# Side-chain swaps in a minibinder against Cmr5

The target is the CRISPR type III-B/RAMP module-associated protein Cmr5 from Paenibacillus. Its largely helical site mixes nonpolar side chains with serines and charged residues, so a binder must cover greasy surface while accommodating the polar groups beside it. All structures and binding effects here are inferred by computation, not observed.

Target sequence: MKSVAHTYAEKALHSIRQIESSSNDKEYGRLCQLFPSMLLVNGLRLTVAFFRSKAGSDPSSNHGRYLSDMEAALGISSWEKELSSPHMTEYRDLSQRTLKAAVWFKRYAEAILRVEASDSMDA

Starting binder sequence: SKYITAEQLNPIFQKLEKRLAKDKSEDAERKIEEVKYGGKLLRKVYRLEGGRITYRQVKFFLRELLQ

Backbone model:
């Protein structure tokens, strides 16, 4: 039986492999760096709302794709349903699990898509 | 950081949409749609968070949408 961390790593790697060498893989990689930082500063609901706002009705955009890939990694069916719940314990648990999964996405984006903190900050 | 009040939050999107309606750039229509949709989502988050959203967080959210 796989650990939770092993599952997040496996799902993140799969998502990174699927985007690898596409014309927009660098943007997806930068989103992998942005998401955990934004989550820590702004909280989960606001971070997901931002990504949804940028995606609009286009789930194939990199913002939309990132949110869908994270749903798969977390084993949730819908951000809308999960984040509309008023139960703070479940929200905190989801936020913690999301951060753990997002760190794997960032690690693989940096290793495989070759995005670096210096690249994202452009001197 | 201070929490934004509902009285401060609601007019921000209306004012921004009016400003964008005067914008003649080729991005104006896309930005208007992003602001309308992002505003809807942000107001939902505001209710779910019990009003615990700071002015700085709203400003950041809107600035990033407009880029």
């Amino acid at each position: 039986m796989k650990s939770v961390a092993h599952t997040y790593a496996e799902k993140a790697l799969h998502s990174i492999r699927q985007i690898e060498s596409s014309s927009n893989d660098k943007e997806y990689g930068r989103l992998c760096q942005l998401f955990p930082s934004m989550l820590l500063v702004n909280g989960l609901r606001l971070t997901v709302a931002f990504f949804r706002s940028k995606a609009g009705s286009d789930p194939s955009s990199n913002h939309g794709r990132y949110l869908s890939d994270m749903e798969a990694a977390l084993g949730i069916s819908s951000w809308e349903k999960e984040l509309s719940s008023p139960h703070m314990t479940e929200y905190r648990d989801l936020s913690q699990r999301t951060l753990k999964a997002a760190v794997w996405f960032k690690r693989y984006a940096e290793a495989i898509l070759r995005v670096e903190a210096s690249d994202s900050m452009d001197a | 950081s201070k929490y934004i009040t509902a009285e401060q939050l609601n007019p921000i999107f209306q004012k921004l949409e009016k400003r964008l309606a005067k914008d003649k750039s080729e991005d104006a229509e896309r930005k208007i749609e992003e602001v309308k949709y992002g505003g809807k989502l942000l107001r939902k988050v505001y209710r779910l968070e019990g009003g615990r959203i700071t002015y700085r967080q709203v400003k950041f959210f809107l600035r990033e949408l407009l880029q």

The 67-residue binder meets the site with its second and third helices. Every swap is in the binder, and each mutant is compared with the baseline, the best design up to that point.

## 1. Tyr37Ala, Leu48Ala and Glu49Ile

Together, Tyr37Ala, Leu48Ala and Glu49Ile are predicted to make the binder far inferior to the starting design. In the original helix 2, Tyr37 lies against target Arg52, Ser53 and Gly56, Leu48 rests on target Arg45 and Ser84, and Glu49 forms a salt bridge with that arginine. The mutant cannot be placed reliably on the target. Lost packing and charge pairing are plausible causes, but their effects cannot be separated.

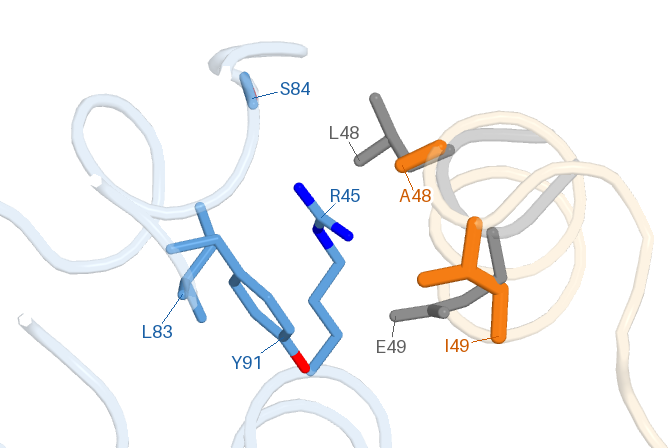
Leu48Ala and Glu49Ile laid onto the earlier pose near target Arg45, Leu83, Ser84 and Tyr91, with old side chains gray, new ones orange and target residues blue. Throughout, dashed lines are the polar contacts of just the one model drawn; the text follows the consensus of the predictions, so the two can differ.

## 2. Gly38Ala

When Gly38Ala is modeled, the complex is greatly stabilized, and this mutant becomes the baseline. Either residue only grazes target Ser53. Elsewhere, binder Gln57 gains a hydrogen bond to the target Asn42 backbone, Glu64 reaches target Met38, and the Leu65 backbone bonds to target Lys54. Binder Arg30 also loses its unfavorable proximity to that lysine. Alanine favors helices more than glycine does, so it may help by steadying helix 2.

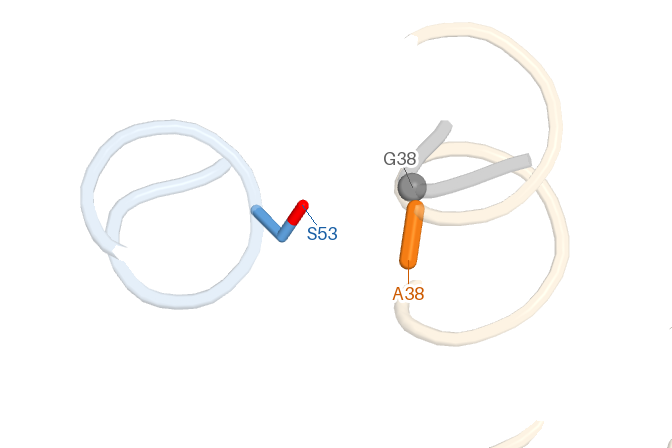
Gly38Ala beside target Ser53.

## 3. Gln57His and Phe61Leu

The mutant combining Gln57His and Phe61Leu is predicted to bind far less strongly. In the baseline's helix 3, Gln57 bonds to target Asn42 and touches Leu46, while Phe61 covers target Ala49 and Phe50. No dependable binding arrangement emerges after the swaps. Histidine may miss the amide's hydrogen bond, or leucine may cover less surface than the ring.

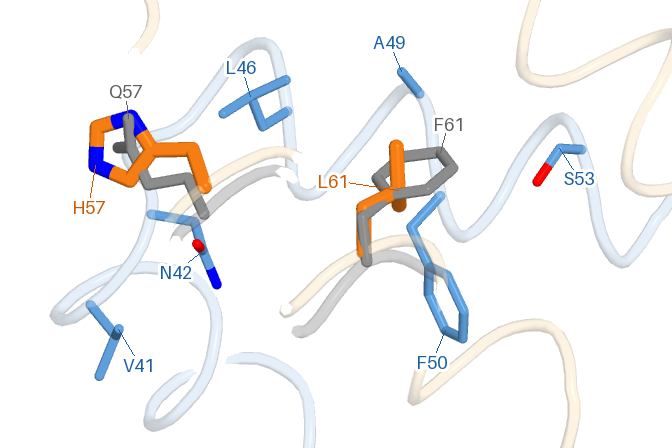
Phe61Leu and Gln57His with target Val41, Asn42, Leu46, Ala49, Phe50 and Ser53.

## 4. Phe61Tyr

As a variant of the baseline, Phe61Tyr is predicted to be a much weaker binder. The ring stays on target Ala49 and Phe50 and also reaches Leu46. However, the salt bridge from binder Glu34 to target Lys54 disappears, as do Gln57's bond to target Asn42 and Glu64's contact with target Met38. Accommodating a hydroxyl on this mostly nonpolar patch may shift the binder unfavorably.

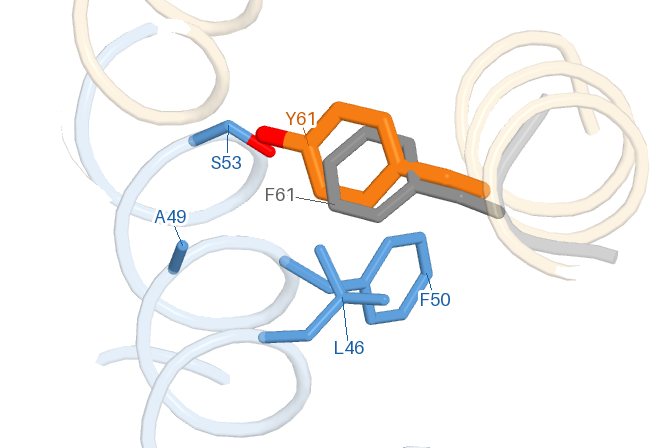
Phe61Tyr with target Leu46, Ala49, Phe50 and Ser53.

## 5. Tyr37Lys

The computed affinity of Tyr37Lys comes out about even with the baseline, which is retained. Lysine lies along target Arg52, Ser53 and Gly56 as tyrosine does and adds a hydrogen bond to the Gly56 backbone. Binder Leu65 also settles against target Lys54. A long carbon chain with a polar tip apparently substitutes for the ring.

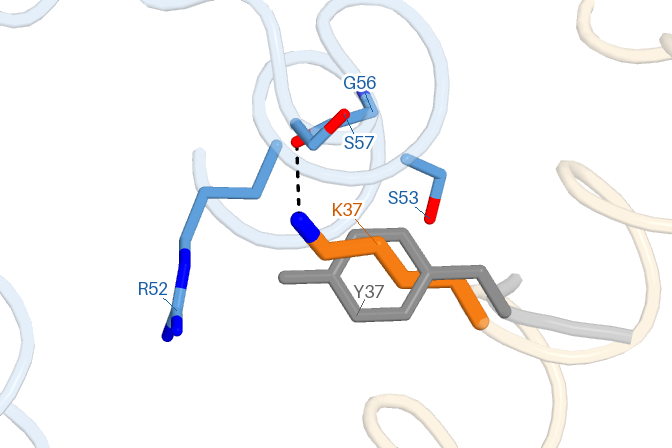
Tyr37Lys with target Arg52, Ser53, Gly56 and Ser57.

## 6. Glu34Gln and Lys40Glu

Glu34Gln with Lys40Glu is expected to make the binder superior to the baseline, and both helix 2 swaps are carried forward. Position 34 trades its salt bridge with target Lys54 for a hydrogen bond to the target Ser53 backbone, which an amide can donate and a carboxylate cannot. Binder Leu65 gains contact with Ser53, although Gln57's bond to target Asn42 and Glu64's contact with target Met38 lapse. Position 40 has no lasting target contact in either form, but an indirect contribution cannot be excluded.

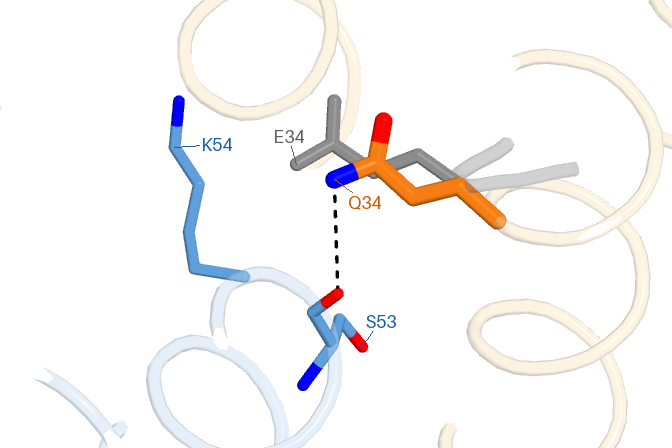
Glu34Gln with target Ser53 and Lys54.

## 7. Leu41Thr

When Leu41Thr is modeled, the complex is strongly destabilized. Leucine, midway along helix 2, spans target Ala49 and Arg52, whereas threonine reaches only Ala49. Binder Gln34 also loses its bond to target Ser53, and Tyr37 leaves target Gly56. Threonine is shorter, more polar and less suited to a helix, which may loosen this whole stretch.

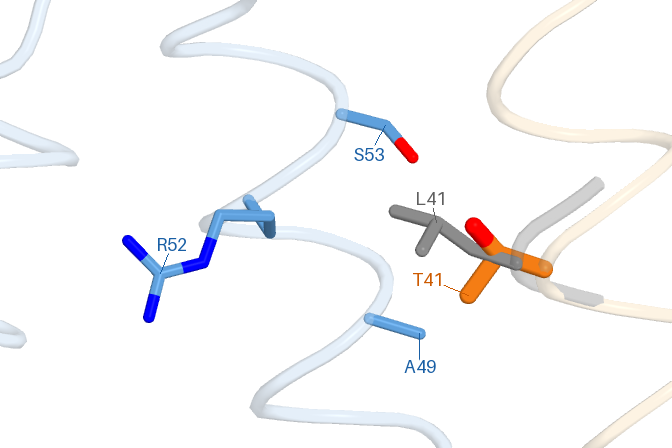
Leu41Thr with target Ala49, Arg52 and Ser53.

## 8. Val45Asp, Leu48Phe and Ile53Leu

The mutant carrying Val45Asp, Leu48Phe and Ile53Leu is expected to bind much less strongly. In the baseline, binder Val45 sits against target Arg45 and Leu46, Leu48 against target Arg45 and Ser84, and the loop residue Ile53 against target Leu46. The mutant's position on the target is uncertain. Burying aspartate beside a leucine is likely costly, even with an arginine nearby, though the other swaps may share responsibility.

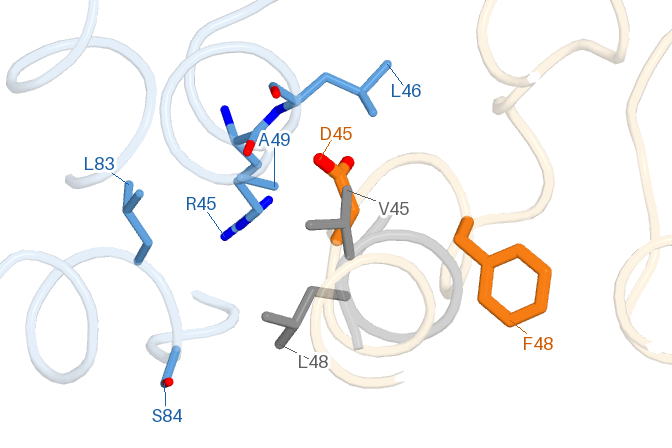
Val45Asp and Leu48Phe laid onto the earlier pose near target Arg45, Leu46, Ala49, Leu83 and Ser84.

## 9. Gln34His, Lys44Phe and Glu64Asp

With Gln34His, Lys44Phe and Glu64Asp, the binder is predicted to be about as effective as the baseline, which stands. His34 preserves the bond to the target Ser53 backbone. Position 44 exchanges a salt bridge with target Glu80 for packing on Ser84, and position 64 leaves target Phe50 while its backbone bonds to Lys54. Binder Phe60 gains contact with target Asn42 and Leu46, while Tyr37 loses target Arg52 and Ser53. These gains and losses may cancel.

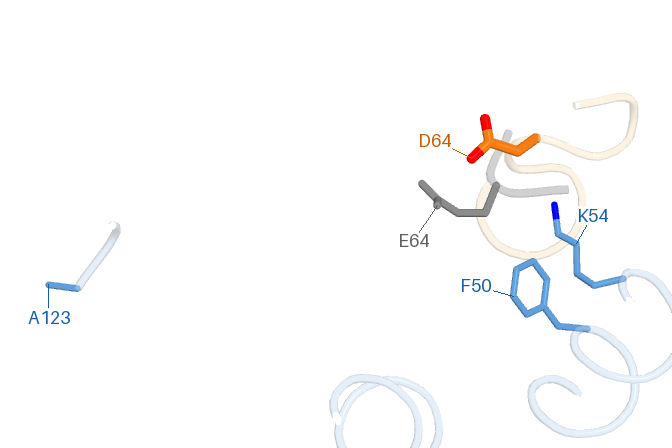
Glu64Asp with target Phe50, Lys54 and Ala123.

## 10. Ile32Leu, Tyr46His and Glu64Gly

The computed affinity of the Ile32Leu, Tyr46His and Glu64Gly mutant comes out ahead, making it the new baseline. Binder positions 32 and 46 have no persistent target contact before or after. Position 64 gives up packing on target Phe50 and bonds to target Lys54 through its backbone. Binder Phe61 gains target Ser53, while Ile53 leaves target Leu46. Removing the glutamate may let helix 3 seat better, but Asp64 makes the same bond in mutant 9 without a net gain, and no swap is isolated here.

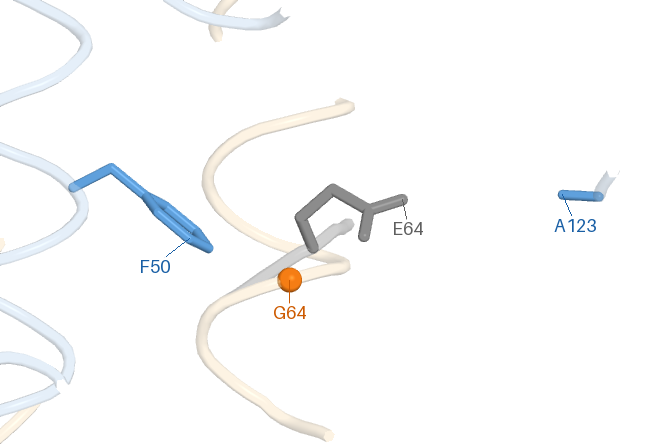
Glu64Gly with target Phe50 and Ala123.

## 11. Tyr37Phe, Leu41Thr and Leu65Tyr

Tyr37Phe, Leu41Thr and Leu65Tyr together are predicted to make the binder far inferior to the baseline. Phe37 lacks the tyrosine's hydrogen bond to target Arg52 and touches only Ser53, and Thr41 again falls short of Arg52. Tyr65 replaces packing on target Ser53 with a hydrogen bond, while binder Gly64 loses its bond to target Lys54. Given mutant 7, Leu41Thr could account for much of the decline.

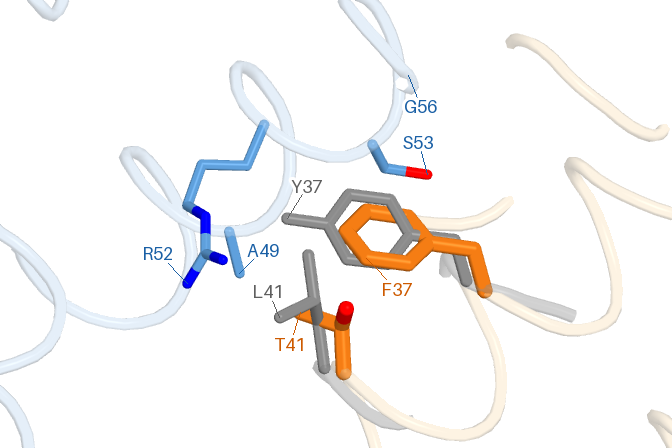
Tyr37Phe and Leu41Thr with target Ala49, Arg52, Ser53 and Gly56.

## 12. Ala6Ile and Lys44Glu

When Ala6Ile and Lys44Glu are modeled, the complex is essentially unaffected, and neither is kept. Position 6, in helix 1, makes no steady contact with the target in either form. Glu44 gives up the lysine's salt bridge with target Glu80 and hydrogen bond to Ser84. These interactions seem to add little, perhaps because water competes for them.

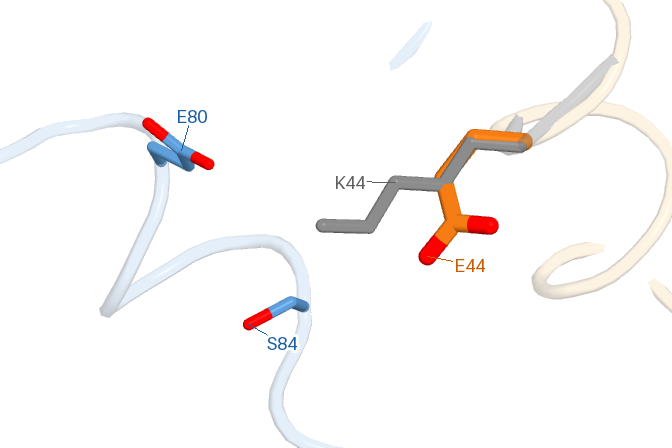
Lys44Glu with target Glu80 and Ser84.

## 13. Leu48Trp, Glu49Asp and Phe61Tyr

The mutant with Leu48Trp, Glu49Asp and Phe61Tyr is predicted to bind less strongly. Trp48 extends the leucine's packing to target Leu83 and adds a backbone bond to target Arg45, with which Asp49 keeps the salt bridge. Tyr61 loses target Ser53, binder Leu41 shifts from target Ala49 to Ser53, and Tyr37's bond to target Arg52 breaks. Phe61Tyr, unfavorable alone, may outweigh any benefit from the larger side chain at 48.

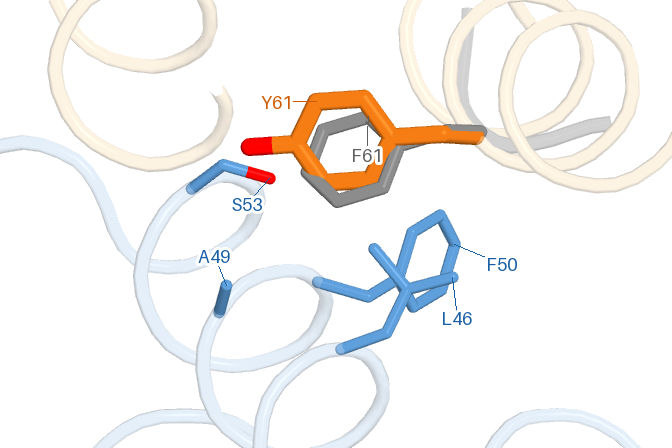
Phe61Tyr with target Leu46, Ala49, Phe50 and Ser53.

## 14. Gln57Ile and Phe61Tyr

As a variant of the baseline, Gln57Ile with Phe61Tyr is expected to be a much weaker binder. Ile57 still touches target Leu46 but cannot form the glutamine's hydrogen bond to Asn42. Tyr61 bonds to target Ser53 and the Ala49 backbone, yet no longer covers Leu46. Even with partners for its hydroxyl, tyrosine seems a poor replacement, although Gln57Ile may also contribute.

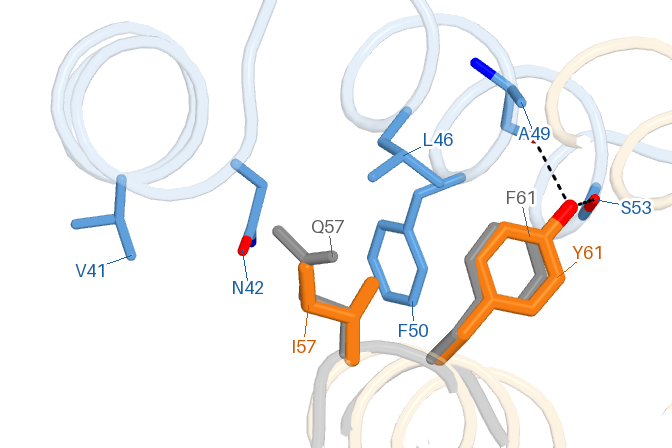
Phe61Tyr and Gln57Ile with target Val41, Asn42, Leu46, Ala49, Phe50 and Ser53.

## 15. Leu48Ile and Gly64Tyr

The computed affinity of Leu48Ile with Gly64Tyr comes out behind the baseline. Ile48 meets target Arg45 and Ser84 just as leucine does, and binder Ile53 regains target Leu46. Tyr64 merely brushes target Lys54, and the backbone bond is gone. Bulk at 64 may obstruct that bond, or the branched isoleucine may suit helix 2 less well.

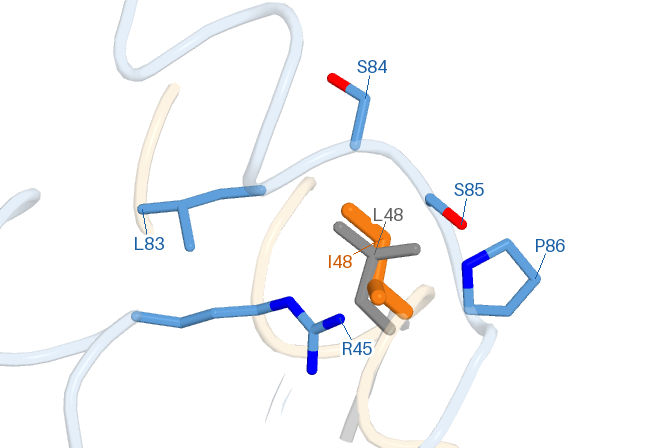
Leu48Ile with target Arg45, Leu83, Ser84, Ser85 and Pro86.

## 16. Glu49Ser

Glu49Ser is expected to leave the binder on par with the baseline and is not adopted. The short, neutral serine loses the salt bridge to target Arg45 and finds no steady partner. This charge pair therefore appears dispensable, suggesting that the trouble in mutant 1 goes beyond its loss.

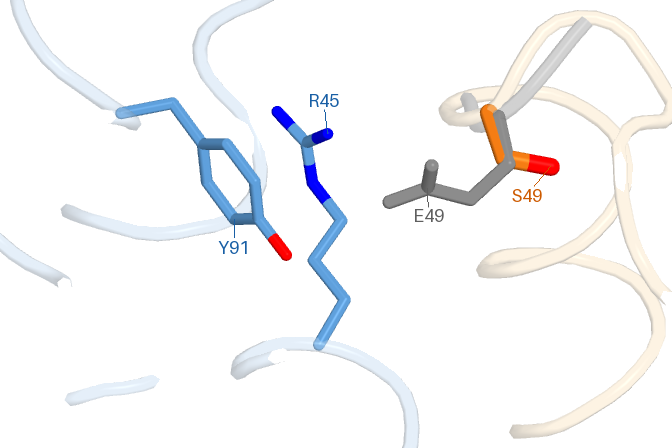
Glu49Ser with target Arg45 and Tyr91.

## What the predictions favor

The best design is mutant 10, which carries Ile32Leu, Glu34Gln, Gly38Ala, Lys40Glu, Tyr46His and Glu64Gly. It is predicted to bind far better than the start, with a confidently modeled interface.

Final binder sequence: SKYITAEQLNPIFQKLEKRLAKDKSEDAERKLEQVKYAGELLRKVHRLEGGRITYRQVKFFLRGLLQ

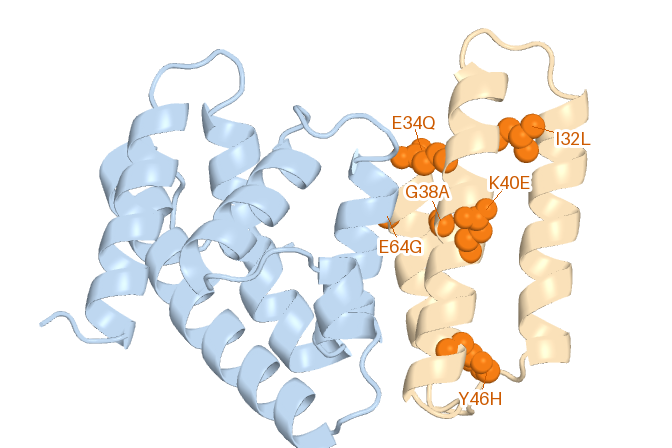
The final complex, with the target pale blue, the binder pale orange and side chains that differ from the start as orange spheres.

The predictions favor a nonpolar core over target Leu46, Ala49 and Phe50 and the stems of Arg45 and Arg52. Binder Leu41 and Phe61 have the clearest support, since single swaps at either are very costly. Val45 and Leu48 extend this surface, though they are tested only in combinations. Alanine at binder position 38 gives a large predicted gain with almost no direct contact.

Around that core, the models favor a long, polar-tipped residue at binder position 37 and, more tentatively, a neutral hydrogen-bond donor at 34, glutamine at 57 and glycine at 64. The salt bridges from binder positions 44 and 49 appear optional. The choices to avoid are glycine at 38, threonine at 41 and tyrosine at 61, and probably also a charge at 45 or a bulky ring at 64.